User: The target is an SGNH/GDSL hydrolase family protein from Paraburkholderia terrae, possibly just one domain.

Target sequence: MRSEFRVLFVGNSYTTRNDMPTMLARLLEAGIPDMQVKVDVLAFGGASLAAHWNRGEVQKRLAAQKWNAVVLQDQSTRPLRALKSMQEHVRRFVDEIQISGAKPYLYMTWARKNDPASQANIVTAFQGLAKVTGARVIPVGLA

Starting minibinder: MTLEELESYYQIALQIILDYVKDNGKIEPRPLSKKEYEEIFGKNAKHAERLYKKLALEVEKANQ

A model of the two together, with the target as the first chain:
Amino acid sequence: MRSEFRVLFVGNSYTTRNDMPTMLARLLEAGIPDMQVKVDVLAFGGASLAAHWNRGEVQKRLAAQKWNAVVLQDQSTRPLRALKSMQEHVRRFVDEIQISGAKPYLYMTWARKNDPASQANIVTAFQGLAKVTGARVIPVGLA
Amino acid sequence: MTLEELESYYQIALQIILDYVKDNGKIEPRPLSKKEYEEIFGKNAKHAERLYKKLALEVEKANQ
């Protein structure tokens, strides 16, 4: 019998392809082949983590079944323009995720093309968020 | 699917797997078959194979 490894992605890019859960699950299964990996997505266009918190759907999904990992993606301008609000909502979600028994991950965004100089400030913001909240940063923006 | 999207999936998977190894001990990655790459990633199969091999090397390092 293979146990399930469940991942919830919370974000602000609607996938126009329904293949992201499959692709991520197959990559994960390659690394943990004794587990059956399931990936679900909660996302809507332009969503901040504040908006996700206020809608309450993430909290419902956390309560509805067991998760092993939850990945949090805030809206891309928030690390620069609303860092205090981002920190508060990341902290709230991290607390809920940890109480549920899952590991919290924070998806690092990259600088917009029209403001590439901001990348260093974004990195500093995510490093601070990880330190304050305990979430592990996924360094997508440093590629 | 763009190459940036595929790279982001790789980074998400890698971090989760490395934490899994830290918590649960050594794991042996399973290589994907040529058929699996083509079925899952389509035109991106060659790039996905390269990312998977990179992922497997990082897992082997974490096992040490």
């Amino acid at each position: 019998m293979r146990s399930e490894f469940r991942v919830l992605f919370v974000g602000n890019s609607y996938t126009t392809r329904n293949d992201m859960p499959t692709m991520l699950a197959r990559l994960l299964e390659a690394g943990i082949p004794d587990m059956q990996v399931k990936v679900d997505v909660l996302a809507f266009g332009g969503a901040s983590l504040a908006a996700h918190w206020n809608r309450g759907e993430v909290q419902k999904r956390l309560a509805a079944q067991k998760w092993n990992a939850v990945v949090l993606q805030d809206q891309s301008t928030r690390p620069l323009r609303a860092l205090k609000s981002m920190q508060e909502h990341v902290r709230r979600f991290v607390d809920e995720i940890q109480i549920s028994g899952a590991k919290p991950y924070l998806y690092m965004t990259w600088a917009r093309k029209n403001d590439p100089a901001s990348q260093a400030n974004i990195v500093t913001a995510f490093q601070g968020l990880a330190k304050v909240t305990g979430a592990r940063v996924i360094p997508v923006g440093l590629a | 699917m763009t190459l940036e999207e595929l790279e982001s999936y790789y980074q998400i998977a890698l971090q989760i797997i490395l934490d899994y190894v830290k918590d649960n001990g050594k794991i042996e990655p399973r290589p994907l078959s040529k058929k699996e790459y083509e079925e899952i990633f389509g035109k991106n199969a060659k790039h996905a194979e390269r990312l998977y091999k990179k992922l497997a090397l990082e897992v082997e390092k974490a096992n040490q």

How does this design sit?

Advisor: Every structure and binding verdict here comes from computation, not measurement. The binder's first helix lays Tyr9, Ile12, Ile16, Ile17 and Tyr20 across a hydrophobic target surface that includes Phe5, Met23, Leu24 and Leu28. Binder Glu5, Asp19, Asp23 and Glu36 form salt bridges with target Arg17, Arg136, Lys103 and Arg26, respectively.

User: What does a round with p.Met1Tyr and p.Gln15Asp in the binder do?

Advisor: It comes out behind the start in the prediction. Tyr1 keeps methionine's contact with target Met23. The shorter Asp15 gains a salt bridge to target Arg136 but loses target Ile138, so reach may matter more than charge here.

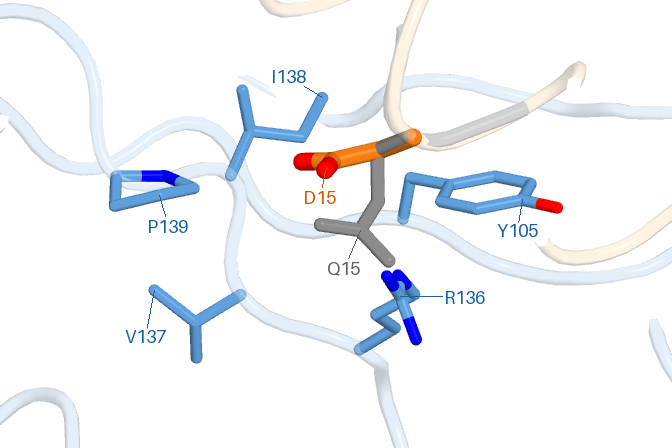
Binder p.Gln15Asp by target Tyr105, Arg136 and Ile138, with the old side chain gray, the new orange and target residues blue. Here and below, any dashes link polar atoms that lie close in one sampled model; some don't hold up in repeat predictions, and the text doesn't count them.

User: And p.Arg30Ile with p.Glu36Arg?

Advisor: The calculation disfavors them. Ile30 preserves the backbone hydrogen bond to target Ala30, but Arg36 replaces a salt bridge to target Arg26 with likely repulsion.

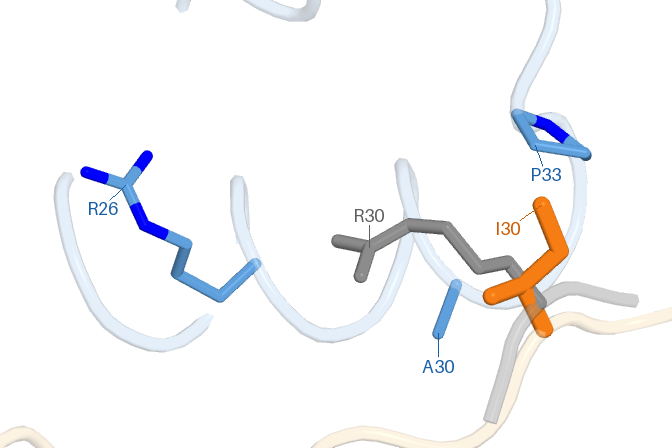
Binder p.Arg30Ile near target Ala30 and Pro33.

User: What about p.Glu7Lys, p.Lys22Asp and p.Ile40Leu?

Advisor: Together they are predicted to be helpful, and this becomes the best design so far. Replacing Lys22 removes a positive charge beside target Arg136, plausibly easing repulsion. Lys7 only grazes the target, while Leu40 keeps target Arg26 but loses target Met23.

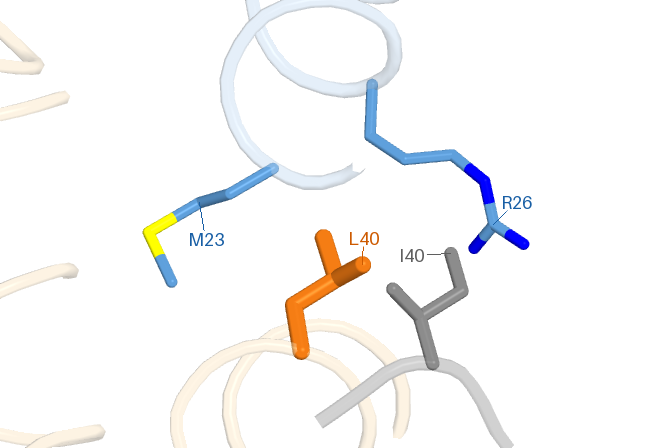
Binder p.Ile40Leu near target Met23 and Arg26.

User: Building on that, p.Tyr9Phe and p.Glu28Ile?

Advisor: This pair comes out behind in the prediction. Phe9 reaches target Leu24 and Leu27 but lacks the hydroxyl that bonded to target Asn18, a possible cost. Binder position 28 stays peripheral.

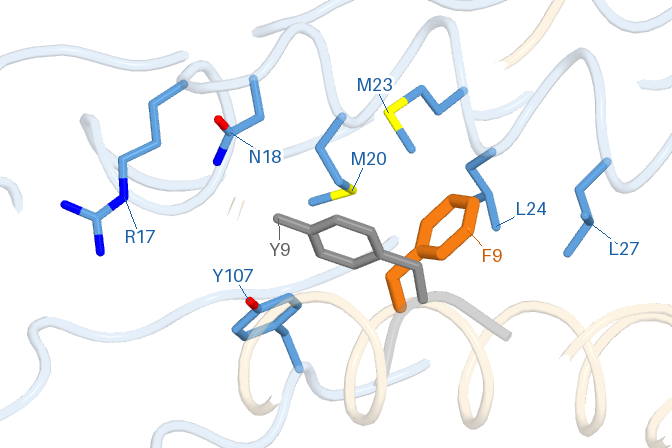
Binder p.Tyr9Phe among target Asn18, Met20, Met23, Leu24 and Leu27.

User: How do p.Ile12Leu and p.Pro29His fare?

Advisor: They are strongly disfavored by the calculation. Leu12 trades target Tyr107 for Val71, Tyr105 and Ile138, and His29 meets target Gly31 as proline did. These contacts offer no clear explanation, though losing proline could loosen the binder's loop.

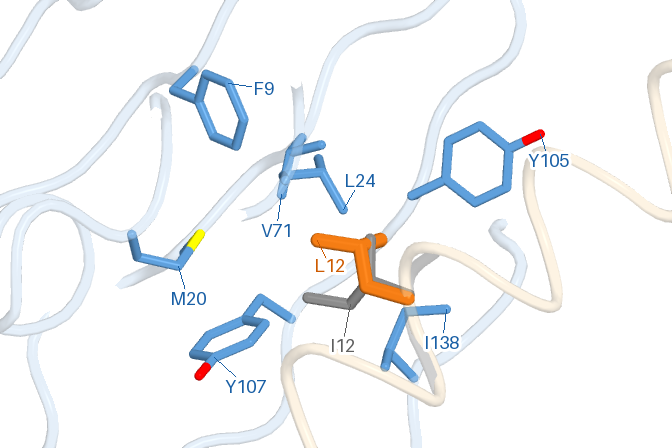
Binder p.Ile12Leu among target Leu24, Val71, Tyr105, Tyr107 and Ile138.

User: Suppose we take p.Glu5Tyr and p.Asp19Asn?

Advisor: That is predicted to be very harmful. Both new residues still make hydrogen bonds, but the salt bridges to target Arg17 and Arg136 disappear, suggesting that charge matters at one or both sites.

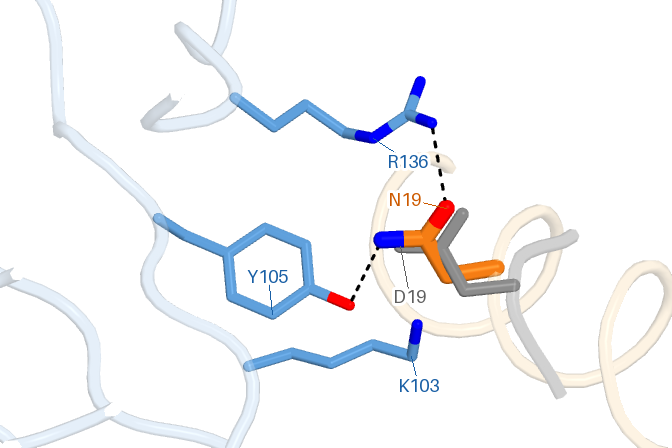
Binder p.Asp19Asn near target Lys103, Tyr105 and Arg136.

User: What happens with p.Tyr10Val and p.Leu40Glu?

Advisor: The design falls behind in the prediction. Glu40 adds a salt bridge to target Arg26, but the small Val10 scarcely reaches target Leu27, where tyrosine rested. That loss may outweigh the new charge pair.

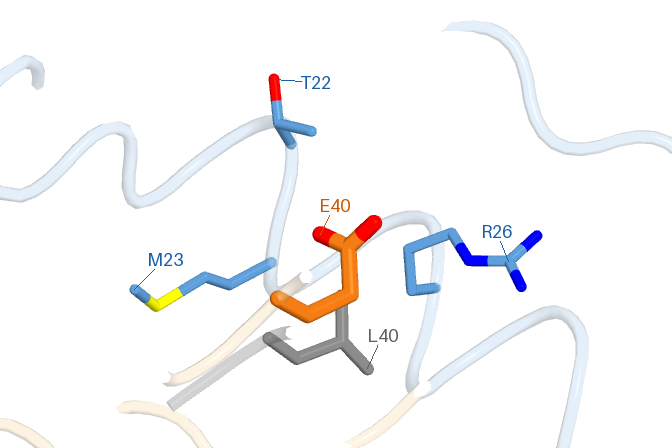
Binder p.Leu40Glu near target Met23 and Arg26.

User: And p.Glu4Phe with p.Tyr52Met?

Advisor: These are disfavored by the calculation. Phe4 finds new packing around target Trp110, while Met52 shifts to target Leu27 and gives up tyrosine's hydrogen bond to the target Ala30 backbone, perhaps a useful anchor.

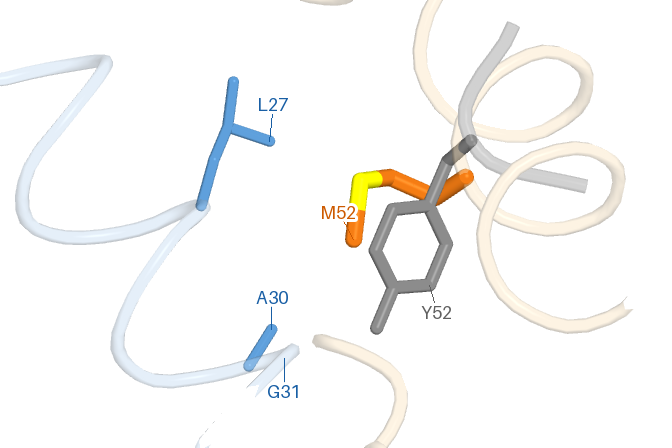
Binder p.Tyr52Met near target Leu27 and Ala30.

User: What of p.Glu28Ala and p.Leu40Ile?

Advisor: They come out ahead in the prediction and are carried forward. The contacts don't reveal why: position 28 still just brushes target Gly31 and Pro33, and the restored Ile40 leans on target Arg26 as leucine did.

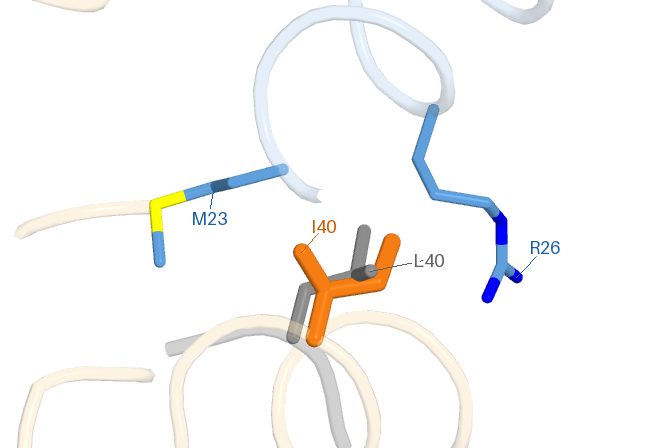
Binder p.Leu40Ile beside target Met23 and Arg26.

User: How about p.Met1Lys, p.Ile16Val and p.Ile27Val?

Advisor: The calculation strongly disfavors this round. Lys1 loses methionine's packing against target Asn18 and Met23. Val16 keeps target Phe5, Leu28 and Tyr105, and Val27 keeps target Ile32, but the smaller side chains may fill those spaces less well.

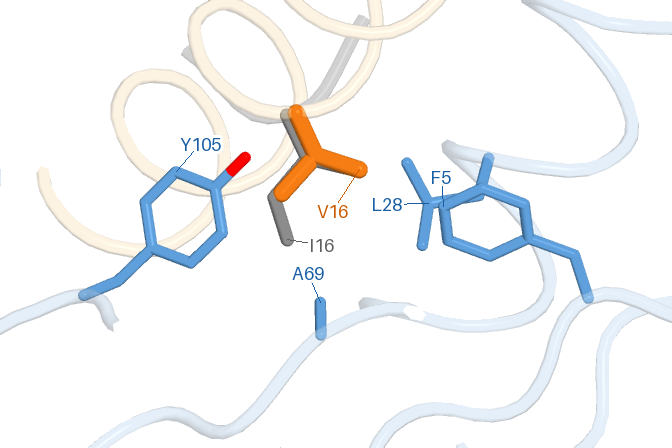
Binder p.Ile16Val among target Phe5, Leu28 and Tyr105.

User: Do p.Glu5Leu and p.Ile17Phe change things?

Advisor: They come out far behind in the prediction. Leu5 forfeits the salt bridge to target Arg17 and the hydrogen bond to target Asn18. Phe17 loses target Leu28, perhaps because a rigid ring fits less well than isoleucine.

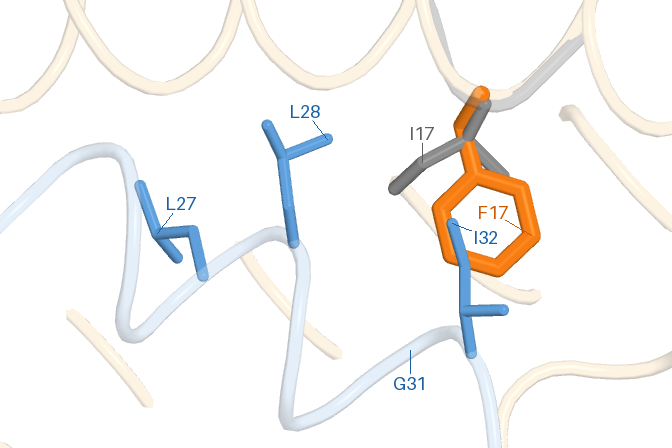
Binder p.Ile17Phe near target Leu28, Gly31 and Ile32.

User: What about p.Gln15Met with p.Asp19Gly?

Advisor: The pair is predicted to be very harmful. Met15 moves from target Tyr105 and Arg136 toward Pro139. Gly19 has no side chain to bond with either Tyr105 or Arg136 on the target, and may also destabilize the helix.

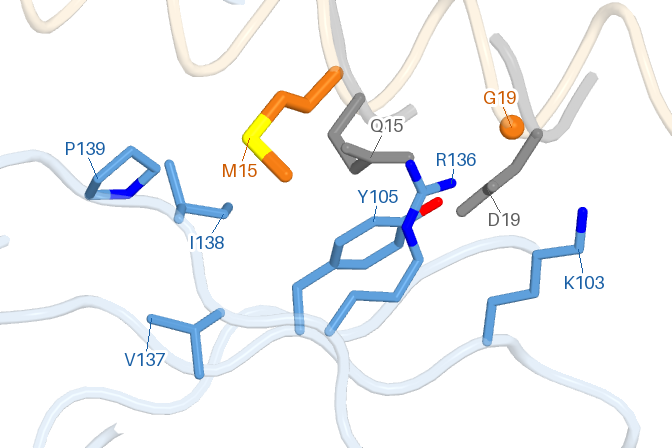
Binder p.Gln15Met and p.Asp19Gly near target Tyr105, Arg136 and Pro139.

User: And p.Tyr10Phe with p.Ile12Leu?

Advisor: The calculation favors them, making this the best design so far. Phe10 keeps a ring against target Leu27, while Leu12 exchanges target Tyr107 for Val71 and Tyr105, a hydrophobic setting suited to leucine. The same substitution fared badly alongside p.Pro29His, which casts suspicion on His29 without proving that Leu12 drives this gain.

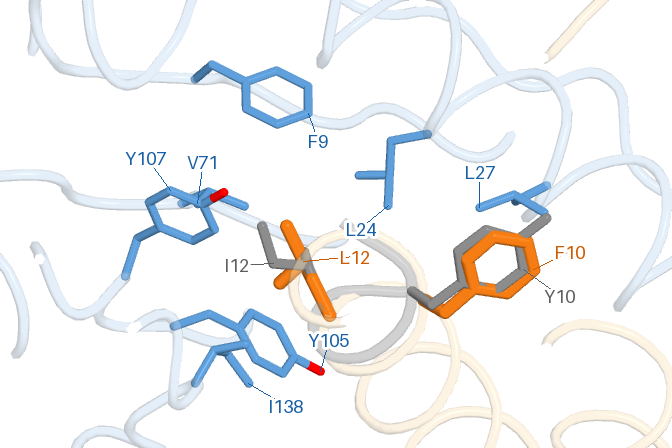
Binder p.Ile12Leu and p.Tyr10Phe near target Leu24, Leu27, Val71 and Tyr105.

User: How do p.Asp23Glu and p.Phe41Leu do?

Advisor: They land far behind in the prediction. Despite keeping its charge, Glu23 loses the salt bridge to target Lys103, and Leu41 lets go of target Met23 and Leu27. Side-chain length and shape may matter at both sites.

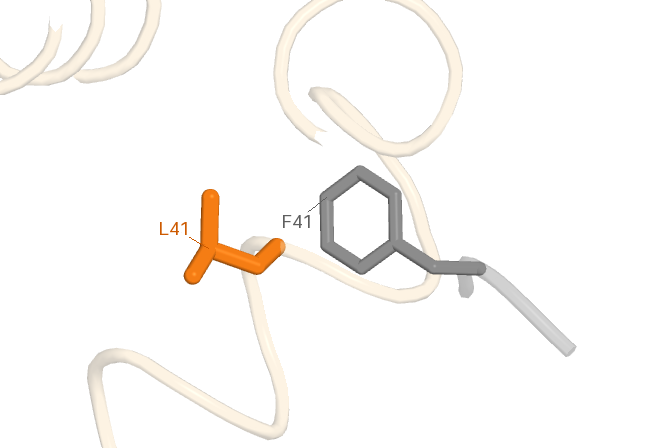
Binder p.Phe41Leu, with the old binder laid onto the new pose and no target residue close enough to draw.

User: What about p.Ser8Ala and p.Phe10Tyr?

Advisor: They are predicted to be harmful. Ala8 touches target Tyr107 and Val140 but cannot make serine's hydrogen bond to that tyrosine. Tyr10 still meets target Leu27, so either the lost bond or the restored hydroxyl could be responsible.

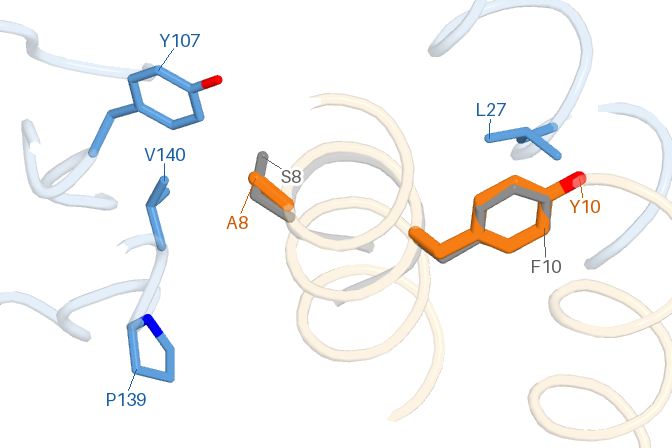
Binder p.Ser8Ala and p.Phe10Tyr near target Leu27, Tyr107 and Val140.

User: And p.Glu5Gly with p.Asp19Thr?

Advisor: This round is disfavored by the calculation. Gly5 abandons target Arg17 and Asn18, and Thr19 retains only its packing on target Lys103. The missing salt bridges and hydrogen bonds are a likely cause.

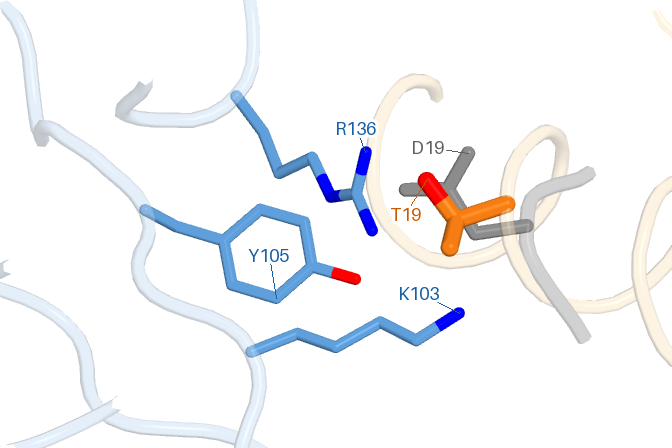
Binder p.Asp19Thr near target Lys103, Tyr105 and Arg136.

User: What do p.Ile17Asn, p.Asp19Glu and p.Ile27Thr do?

Advisor: They are predicted to be very harmful. Glu19 preserves the bonds to target Tyr105 and Arg136, so suspicion falls more on the polar replacements in a hydrophobic patch: Asn17 loses target Gly31, and Thr27 loses target Ile32.

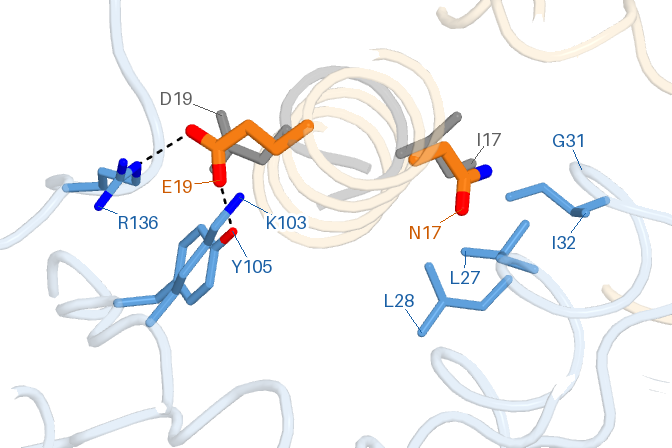
Binder p.Asp19Glu and p.Ile17Asn near target Leu28, Ile32, Tyr105 and Arg136.

User: How about p.Glu5Tyr, p.Phe10Lys and p.Ile40Arg?

Advisor: The calculation strongly disfavors them. Tyr5 again replaces the salt bridge to target Arg17 with a hydrogen bond and packing, and Lys10 leaves target Leu27. Arg40 makes a backbone hydrogen bond with target Arg26 but brings like charge near it. Any of these could contribute.

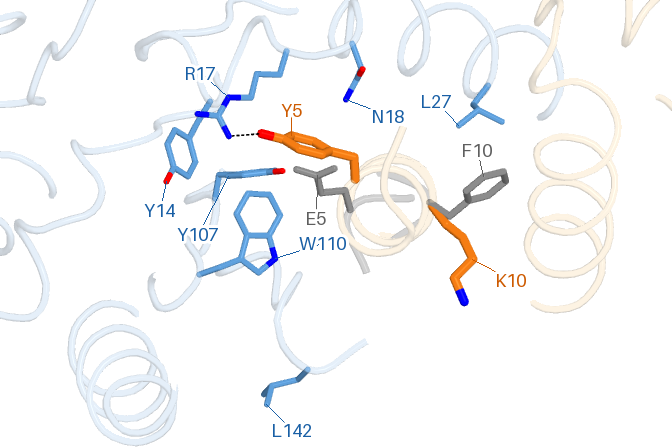
Binder p.Glu5Tyr and p.Phe10Lys near target Arg17, Leu27 and Trp110.

User: Which design is best overall?

Advisor: The one carrying p.Glu7Lys, p.Tyr10Phe, p.Ile12Leu, p.Lys22Asp and p.Glu28Ala. It comes out far ahead of the start in the prediction, with a confidently modelled interface.

Final sequence: MTLEELKSYFQLALQIILDYVDDNGKIAPRPLSKKEYEEIFGKNAKHAERLYKKLALEVEKANQ

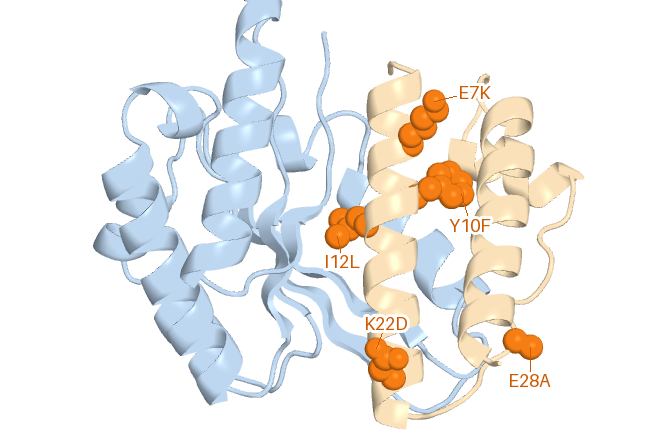
The final complex, with the target pale blue, the binder pale orange and side chains that differ from the start as orange spheres.

User: What does this target want from a binder?

Advisor: Substitutions always came in groups, so individual preferences are inferences. The predictions favor a hydrophobic helix face, with binder Leu12, Ile16, Ile17 and Tyr20 covering target Phe5, Leu24, Leu28, Ile32 and Tyr105. Binder rings at 10 and 41 suit target Leu27, with Ile27 and Pro29 in the supporting loop.

Around that core, they favor acidic binder residues at 5, 19, 23 and 36, matched to the target's positive charges. Hydroxyls on binder Ser8, Tyr9 and Tyr52 supply hydrogen bonds to target Tyr107, Asn18 and the Ala30 backbone, respectively.

The predictions argue against positive charges beside target Arg26 or Arg136, smaller or polar replacements in the hydrophobic core, and trading salt bridges or hydrogen bonds for extra packing.